Mutating a Minibinder Against a DUF433 Protein

A histidine sits among leucines and isoleucines on a largely helical face of the target, a bacterial DUF433 domain-containing protein. The binder is an 86-residue miniprotein. All structures here are predicted, and every verdict on binding is calculated from them rather than measured.

Target sequence: MNKYIEIDPLRCNGKPVIRGTRIPITIILDQLVETESIEKLLKKYPELTYSQVKGVLAYCHSMINHTELEQV

Starting binder sequence: DEEKELEKALKEAEEEKEKDDDDEEDDEIILNKLVKALALALRMVLRLQRNGDMDDEKNRKKFEKIRKFNQKAFKLYKEVVKKMEN

Predicted complex (target, then binder):
Amino acid sequence: MNKYIEIDPLRCNGKPVIRGTRIPITIILDQLVETESIEKLLKKYPELTYSQVKGVLAYCHSMINHTELEQV
Amino acid sequence: DEEKELEKALKEAEEEKEKDDDDEEDDEIILNKLVKALALALRMVLRLQRNGDMDDEKNRKKFEKIRKFNQKAFKLYKEVVKKMEN
């Protein structure tokens, strides 16, 4: 698992979140599309770091390229 | 539609990179377009998994198309990030 991503089955219905936060990666994805800028995203979420956002993108790339579309 | 937005963002990033002017502001523009493409790609995959029948060949072909766009975008994204960090 990416060091920036946490999956806890007891929280957020097991959806991936940024480690150390309760922010689901889907929120980050929505904000990246809306703001079209990592810098604007970080201004809206000052608790986040550039490295955490890069970690979300790396996790997403790994998931798309190594995931089978069998569930949920 | 999101697929066309993804293709547009990736194409615009590729065109900007080909200009071969080493303006740091251009690197940020390229980065932001690639980040949008990456985010769109995953959102589309998640929507397919949530709402789509993955036994349907059309949905699987759409997923593979999105995967190819993500691979292209991520490769360029990593190159740009490395350049900006130097």

The binder's second helix lays V35, L38, A39, L40 and L42 against a nonpolar patch that includes target L29, L32, V33 and L57. Its third helix runs past the histidine, target H61, and nearby I64. Mutations always refer to the binder. Each mutant is built on and compared with the baseline, the best design so far, which is initially the starting sequence.

1. E28A is set against the baseline, and its predicted binding is indistinguishable. Binder E28, in the second helix, only grazes target E39, and alanine finds no lasting partner. Removing an acid near another acid might relieve repulsion, but this pair appears too loosely associated to matter. The baseline stands.

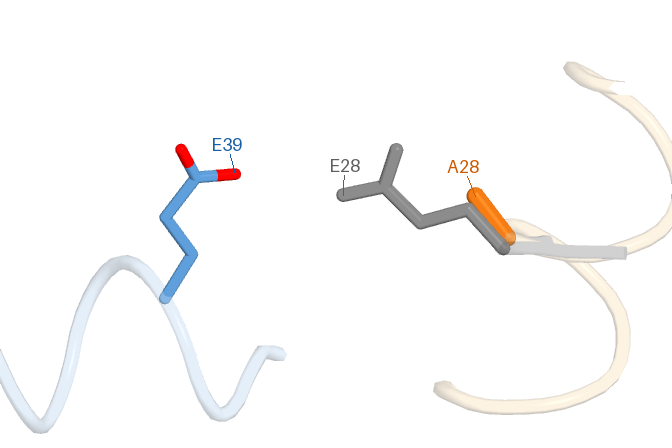
E28A is shown near target E39, with the old side chain gray, the new one orange and target residues blue. In every panel, a dashed line is a polar contact in that particular model; some don't hold up in repeat predictions, and the text doesn't count them.

2. R67L may leave the binder about equally potent. In the third helix, arginine rests against target I64 and N65, while leucine keeps I64 and exchanges N65 for target E68. Either side chain can offer a hydrocarbon surface to the isoleucine, which may explain the tie. Arginine stays.

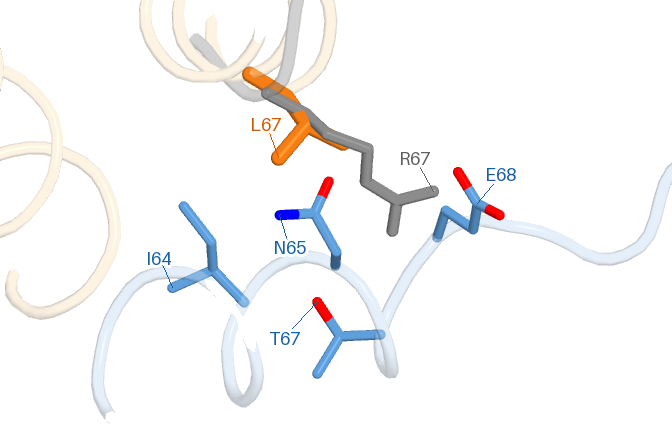
R67L is shown with target I64, N65, T67 and E68.

3. K36E is evaluated next and is predicted to hurt binding. The lysine, in the second helix, forms a salt bridge with target E36. Glutamate still lies against that residue but now pairs negative with negative, and binder N32 also loses touch with it. Turning attraction into repulsion is the likely cost, and the mutation is dropped.

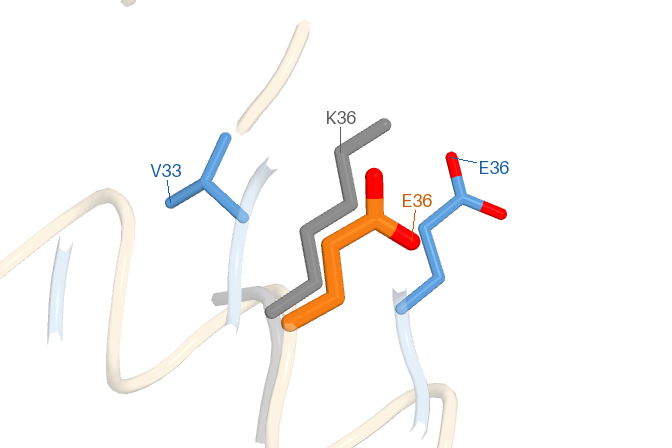
K36E is shown with target V33 and E36.

4. Y77D is expected to leave the binder less able to bind. The tyrosine in the third helix covers target L57. Aspartate gives this up and forms a salt bridge with target K54, while binder E85 loses its own bridge to that lysine. The mutant thus seems to sacrifice nonpolar packing merely to relocate a charge pair. Tyrosine is retained.

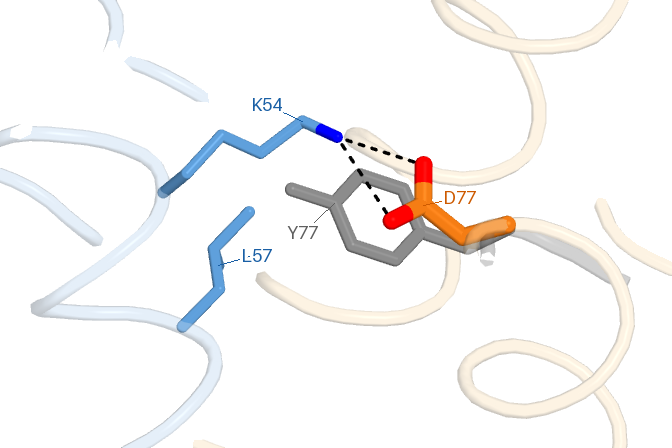
Y77D is shown with target K54 and L57.

5. K36E and L38F together compute as far worse than the baseline. Originally, binder K36 pairs with target E36 and binder L38 meets target L57, but the mutant yields no trustworthy bound arrangement from which to read new contacts. Since K36E alone does less damage, the bulky phenylalanine probably adds to the harm. Neither is kept.

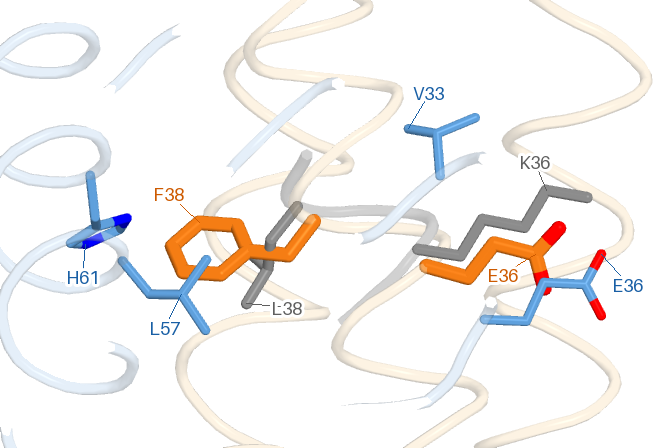
K36E and L38F are shown with target V33, E36, L57 and H61.

6. R50N shows no real difference from the baseline in predicted binding. Neither arginine nor asparagine at this position in the second helix holds a persistent contact with the target, so there is little to gain or lose. The baseline is unchanged.

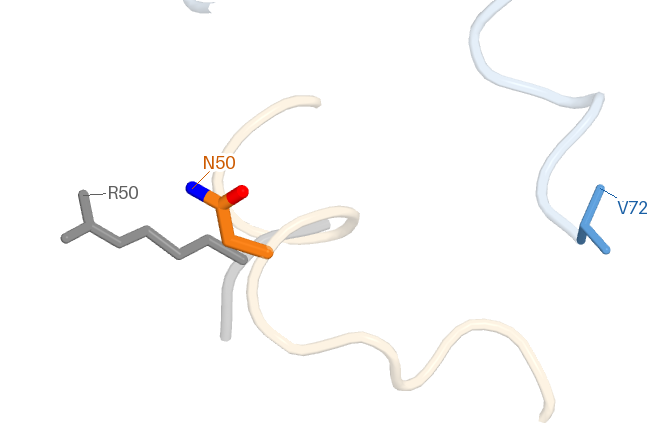
R50N is shown near target V72.

7. N70M may make the binder more potent. Asparagine in the third helix touches target I64, whereas methionine reaches both I64 and H61. A longer, flexible, nonpolar side chain plausibly fits this surface better than a short amide. The gain comes even though binder A39 loses contact with target L29, and binder L42 with target I64. This mutant becomes the baseline.

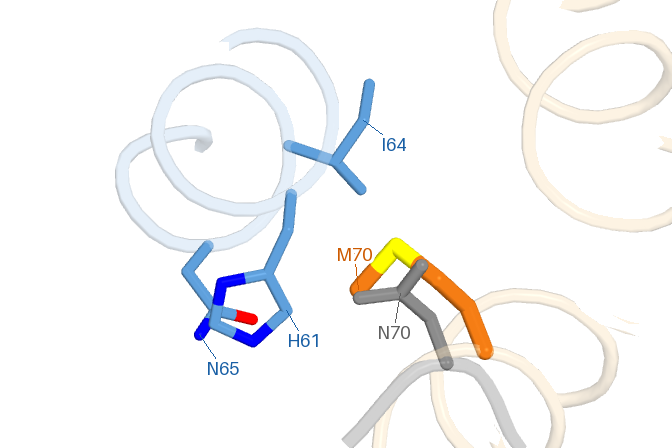
N70M is shown with target H61, I64 and N65.

8. M70F is predicted to hurt binding. Phenylalanine touches the same target H61 and I64, and binder A39 and F63 even gain contacts with target L29 and L69, respectively. The contacts therefore do not explain the loss, though a rigid ring may adapt less well than methionine. Methionine stays.

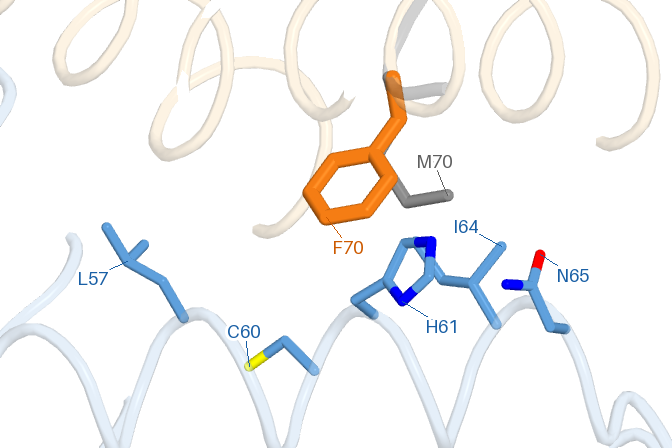
M70F is shown with target L57, C60, H61, I64 and N65.

9. D55K and F74Y together are expected to leave the binder better able to bind. Position 55, in a loop, has no stable target contact with either side chain. In the third helix, tyrosine lies on target A58 and H61 just as phenylalanine does. Elsewhere, binder F63 gains target I64 and L69, binder E64 gains L69, and binder E28 no longer sits close to the like charge of target E39. The interface may settle more snugly, but neither mutation can be credited separately. Both enter the baseline.

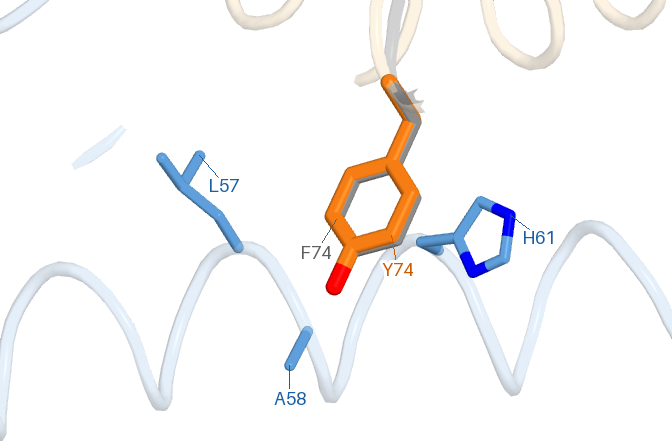
F74Y is shown with target L57, A58 and H61.

10. E64L computes as equivalent to the new baseline. Glutamate and leucine both lean on target L69 from the third helix, while binder F63 loses target I64 in the mutant. The carbon portion of glutamate apparently serves well enough here that a fully nonpolar replacement brings no net benefit. Glutamate remains.

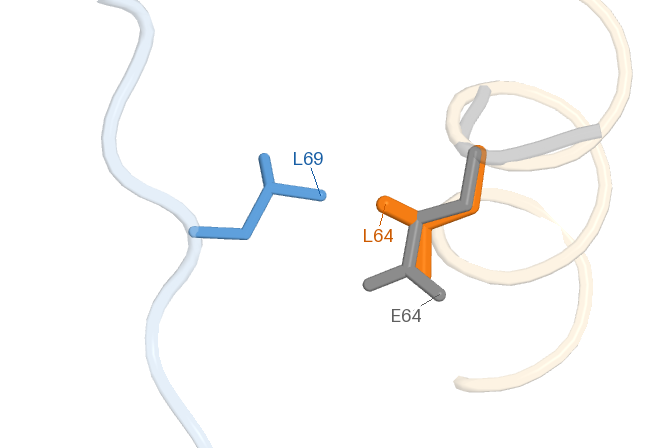
E64L is shown with target L69.

11. E57K matches the baseline in modelled binding. Neither side chain engages the target from this spot in the third helix, although binder E28 again approaches target E39. In contrast to K36E, this charge reversal has no direct partner to disturb. It is not adopted.

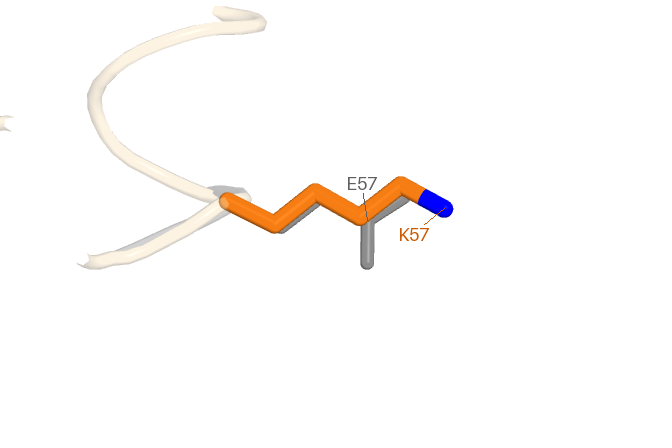
E57K is shown with no target residue close enough to be drawn.

12. Y74L may render the binder much less potent. Tyrosine spans target A58 and H61, but leucine retains only H61. Binder L38 also loses target L57, and binder L46 and R60 lose target I64 and L69, although binder L42 picks up L57 and I64. A broad aromatic ring seems to support the surrounding interface in a way that hydrophobicity alone cannot. Tyrosine is kept.

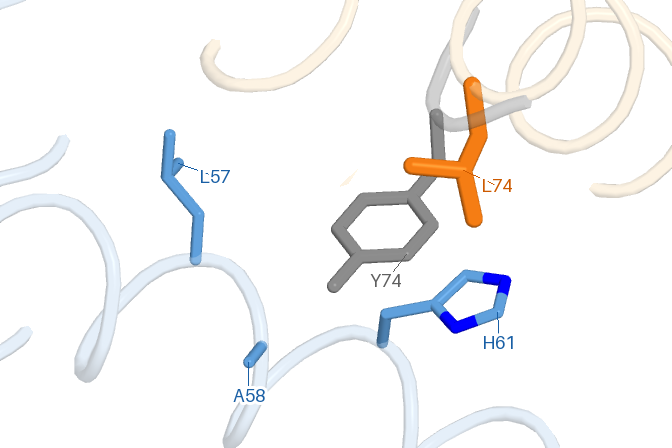
Y74L is shown with target L57, A58 and H61.

13. F63W and E64D, evaluated together, are predicted to hurt binding. Phenylalanine in the third helix contacts target I64, T67 and L69, whereas tryptophan keeps only T67. The shorter aspartate misses target L69, as does binder R60, and binder R67 loses hydrogen bonds to the backbone of target I64 and T67. The hold on this target loop appears to loosen, through either mutation or both. The pair is discarded.

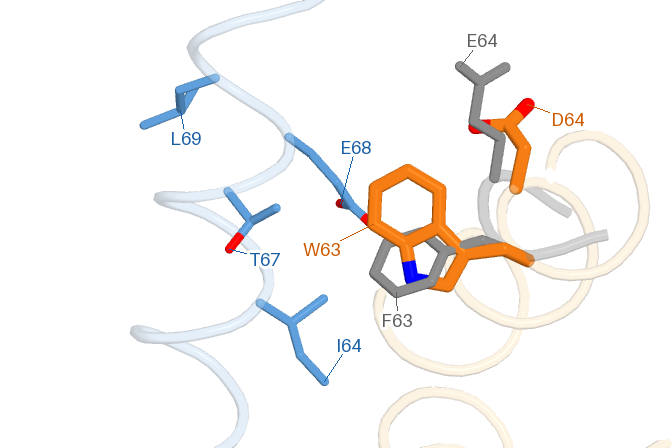
F63W and E64D are shown with target I64, T67, E68 and L69.

14. M70R with Y77H is expected to leave the binder far less able to bind. Arginine keeps methionine's contact with target I64 and forms hydrogen bonds to target H61 and N65. Histidine only brushes target L57, which tyrosine covers, and binder R60 and E64 let go of target L69. The new hydrogen bonds seem not to repay the lost packing and the cost of putting a charge in the interface, though each mutation's share is unknown. The baseline holds.

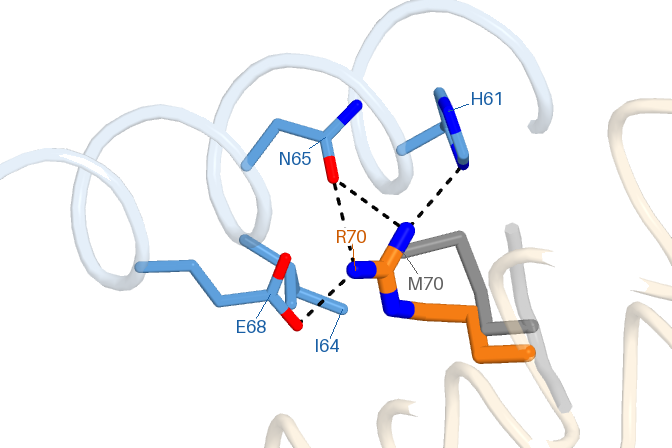
M70R is shown with target H61, I64, N65 and E68.

15. L38I computes as worse than the baseline. Both isomers touch target L57, but contacts shift around them. Binder L31 and N32 gain interactions with target I38, while binder L46 and F63 lose target I64 and binder R67 loses its hydrogen bond to that residue's backbone. Isoleucine branches closer to the main chain, which may nudge the helix out of its preferred seat. Leucine stays.

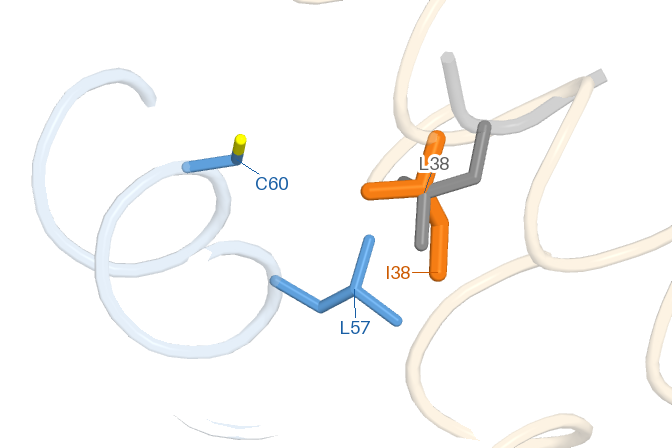
L38I is shown with target L57 and C60.

16. R50E is indistinguishable from the baseline in predicted binding. Glutamate, like arginine and asparagine, finds no regular target partner here. Tolerance of positive, neutral and negative side chains suggests that position 50 lies outside the working interface. The mutation is not carried forward.

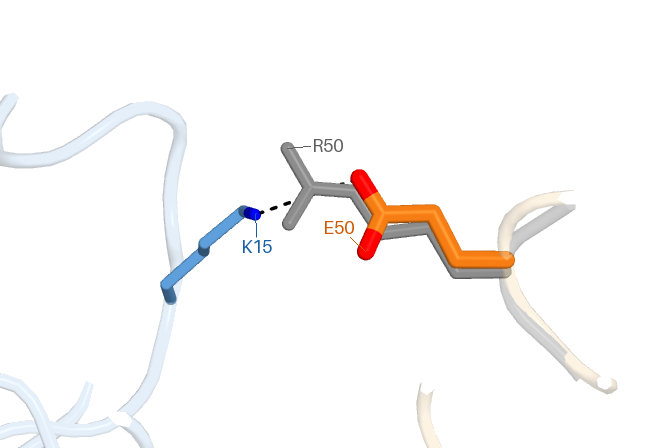
R50E is shown near target K15.

17. R60Q with M70F may make the binder much less potent. Glutamine in the third helix gives up arginine's contact with target L69, while phenylalanine again touches target H61 and I64. Binder L46 moves from target I64 to M63, and binder R67 loses its hydrogen bonds to the target backbone. M70F is already unfavorable on an earlier baseline, so R60Q may deepen the loss, but it is not tested alone. Neither is retained.

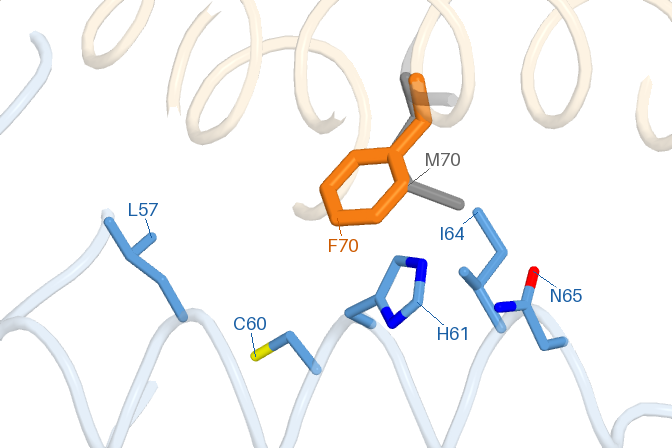
M70F is shown with target L57, C60, H61, I64 and N65.

18. L42M and Q71N are together predicted to hurt binding. Methionine adds target M63 to leucine's contacts with target L29 and C60. Asparagine keeps glutamine's hydrogen bond to target N65 and adds another to H61. However, binder L46 loses target I64, and binder R67 again loses its backbone partners. Local gains may come at the expense of neighboring contacts, and the two effects cannot be separated. The baseline stands.

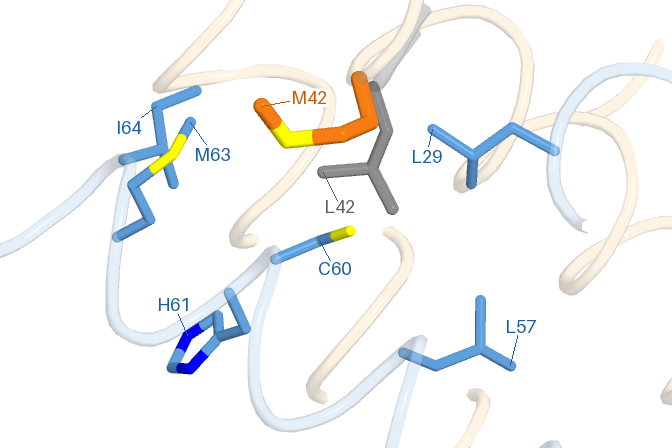
L42M is shown with target L29, L57, C60, H61, M63 and I64.

19. M54A with Y74R is expected to leave the binder far less able to bind. The loop methionine only skims target L69 and E70, and alanine only skims target V72. Arginine at 74 keeps target H61 but loses A58, and binder L46, R60 and F63 lose contacts around target I64, L69 and T67 despite a new salt bridge from binder R67 to target E68. The resemblance to Y74L points toward the missing ring, although M54A may contribute. Both are dropped.

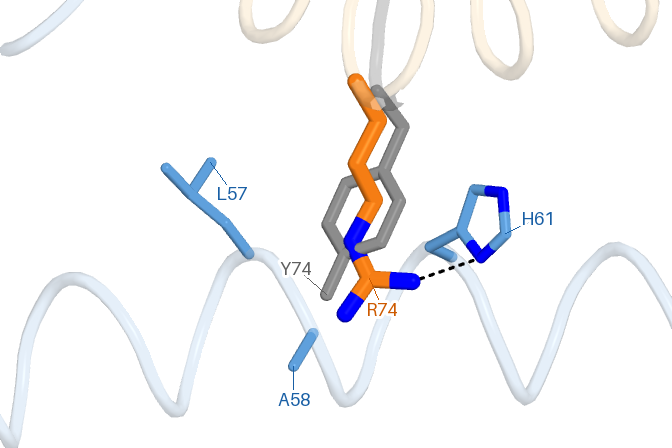
Y74R is shown with target L57, A58 and H61.

The best design overall is mutant 9, which carries D55K, N70M and F74Y and is predicted to bind far better than the starting design, with a confidently modelled interface.

Final binder sequence: DEEKELEKALKEAEEEKEKDDDDEEDDEIILNKLVKALALALRMVLRLQRNGDMKDEKNRKKFEKIRKFMQKAYKLYKEVVKKMEN

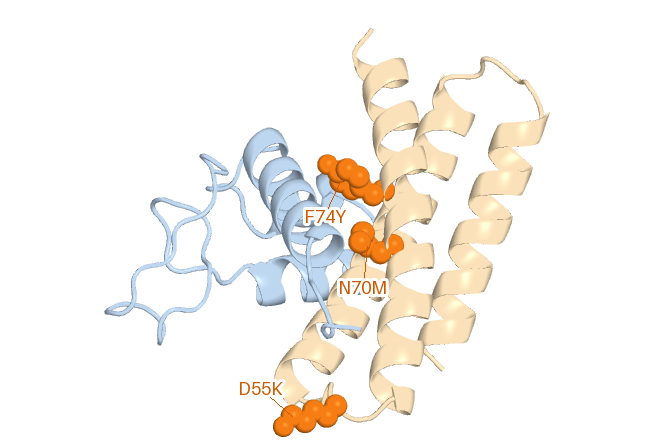
The final complex is shown with the target pale blue, the binder pale orange and the side chains that differ from the start as orange spheres.

For this target, the predictions favor well-fitted nonpolar packing flanked by complementary charges. Around target H61, they prefer flexible methionine at binder position 70, reaching target I64, and an aromatic ring at 74, reaching target A58. Binder L38 and Y77 cover target L57, while binder V35, A39, L40 and L42 fill out the nonpolar patch. Toward the target's C-terminus, the favored design rests binder R60, F63 and E64 on target L69, with binder R67 hydrogen-bonding to the nearby backbone. At the margins, position 36 is best kept positive opposite target E36, and the modelled salt bridges from binder R43 and E85 to target D30 and K54 remain in place, although neither binder residue is mutated.

The predictions disfavor an acid at binder 36 or 77, phenylalanine at 70, loss of the ring at 74, and reshaping the leucine at 38. Extra hydrogen bonds or salt bridges bring no predicted gain in the mutants that also give up packing. Binder positions 28, 50 and 57, which have little or no hold on the target, tolerate the substitutions tried but offer no expected benefit.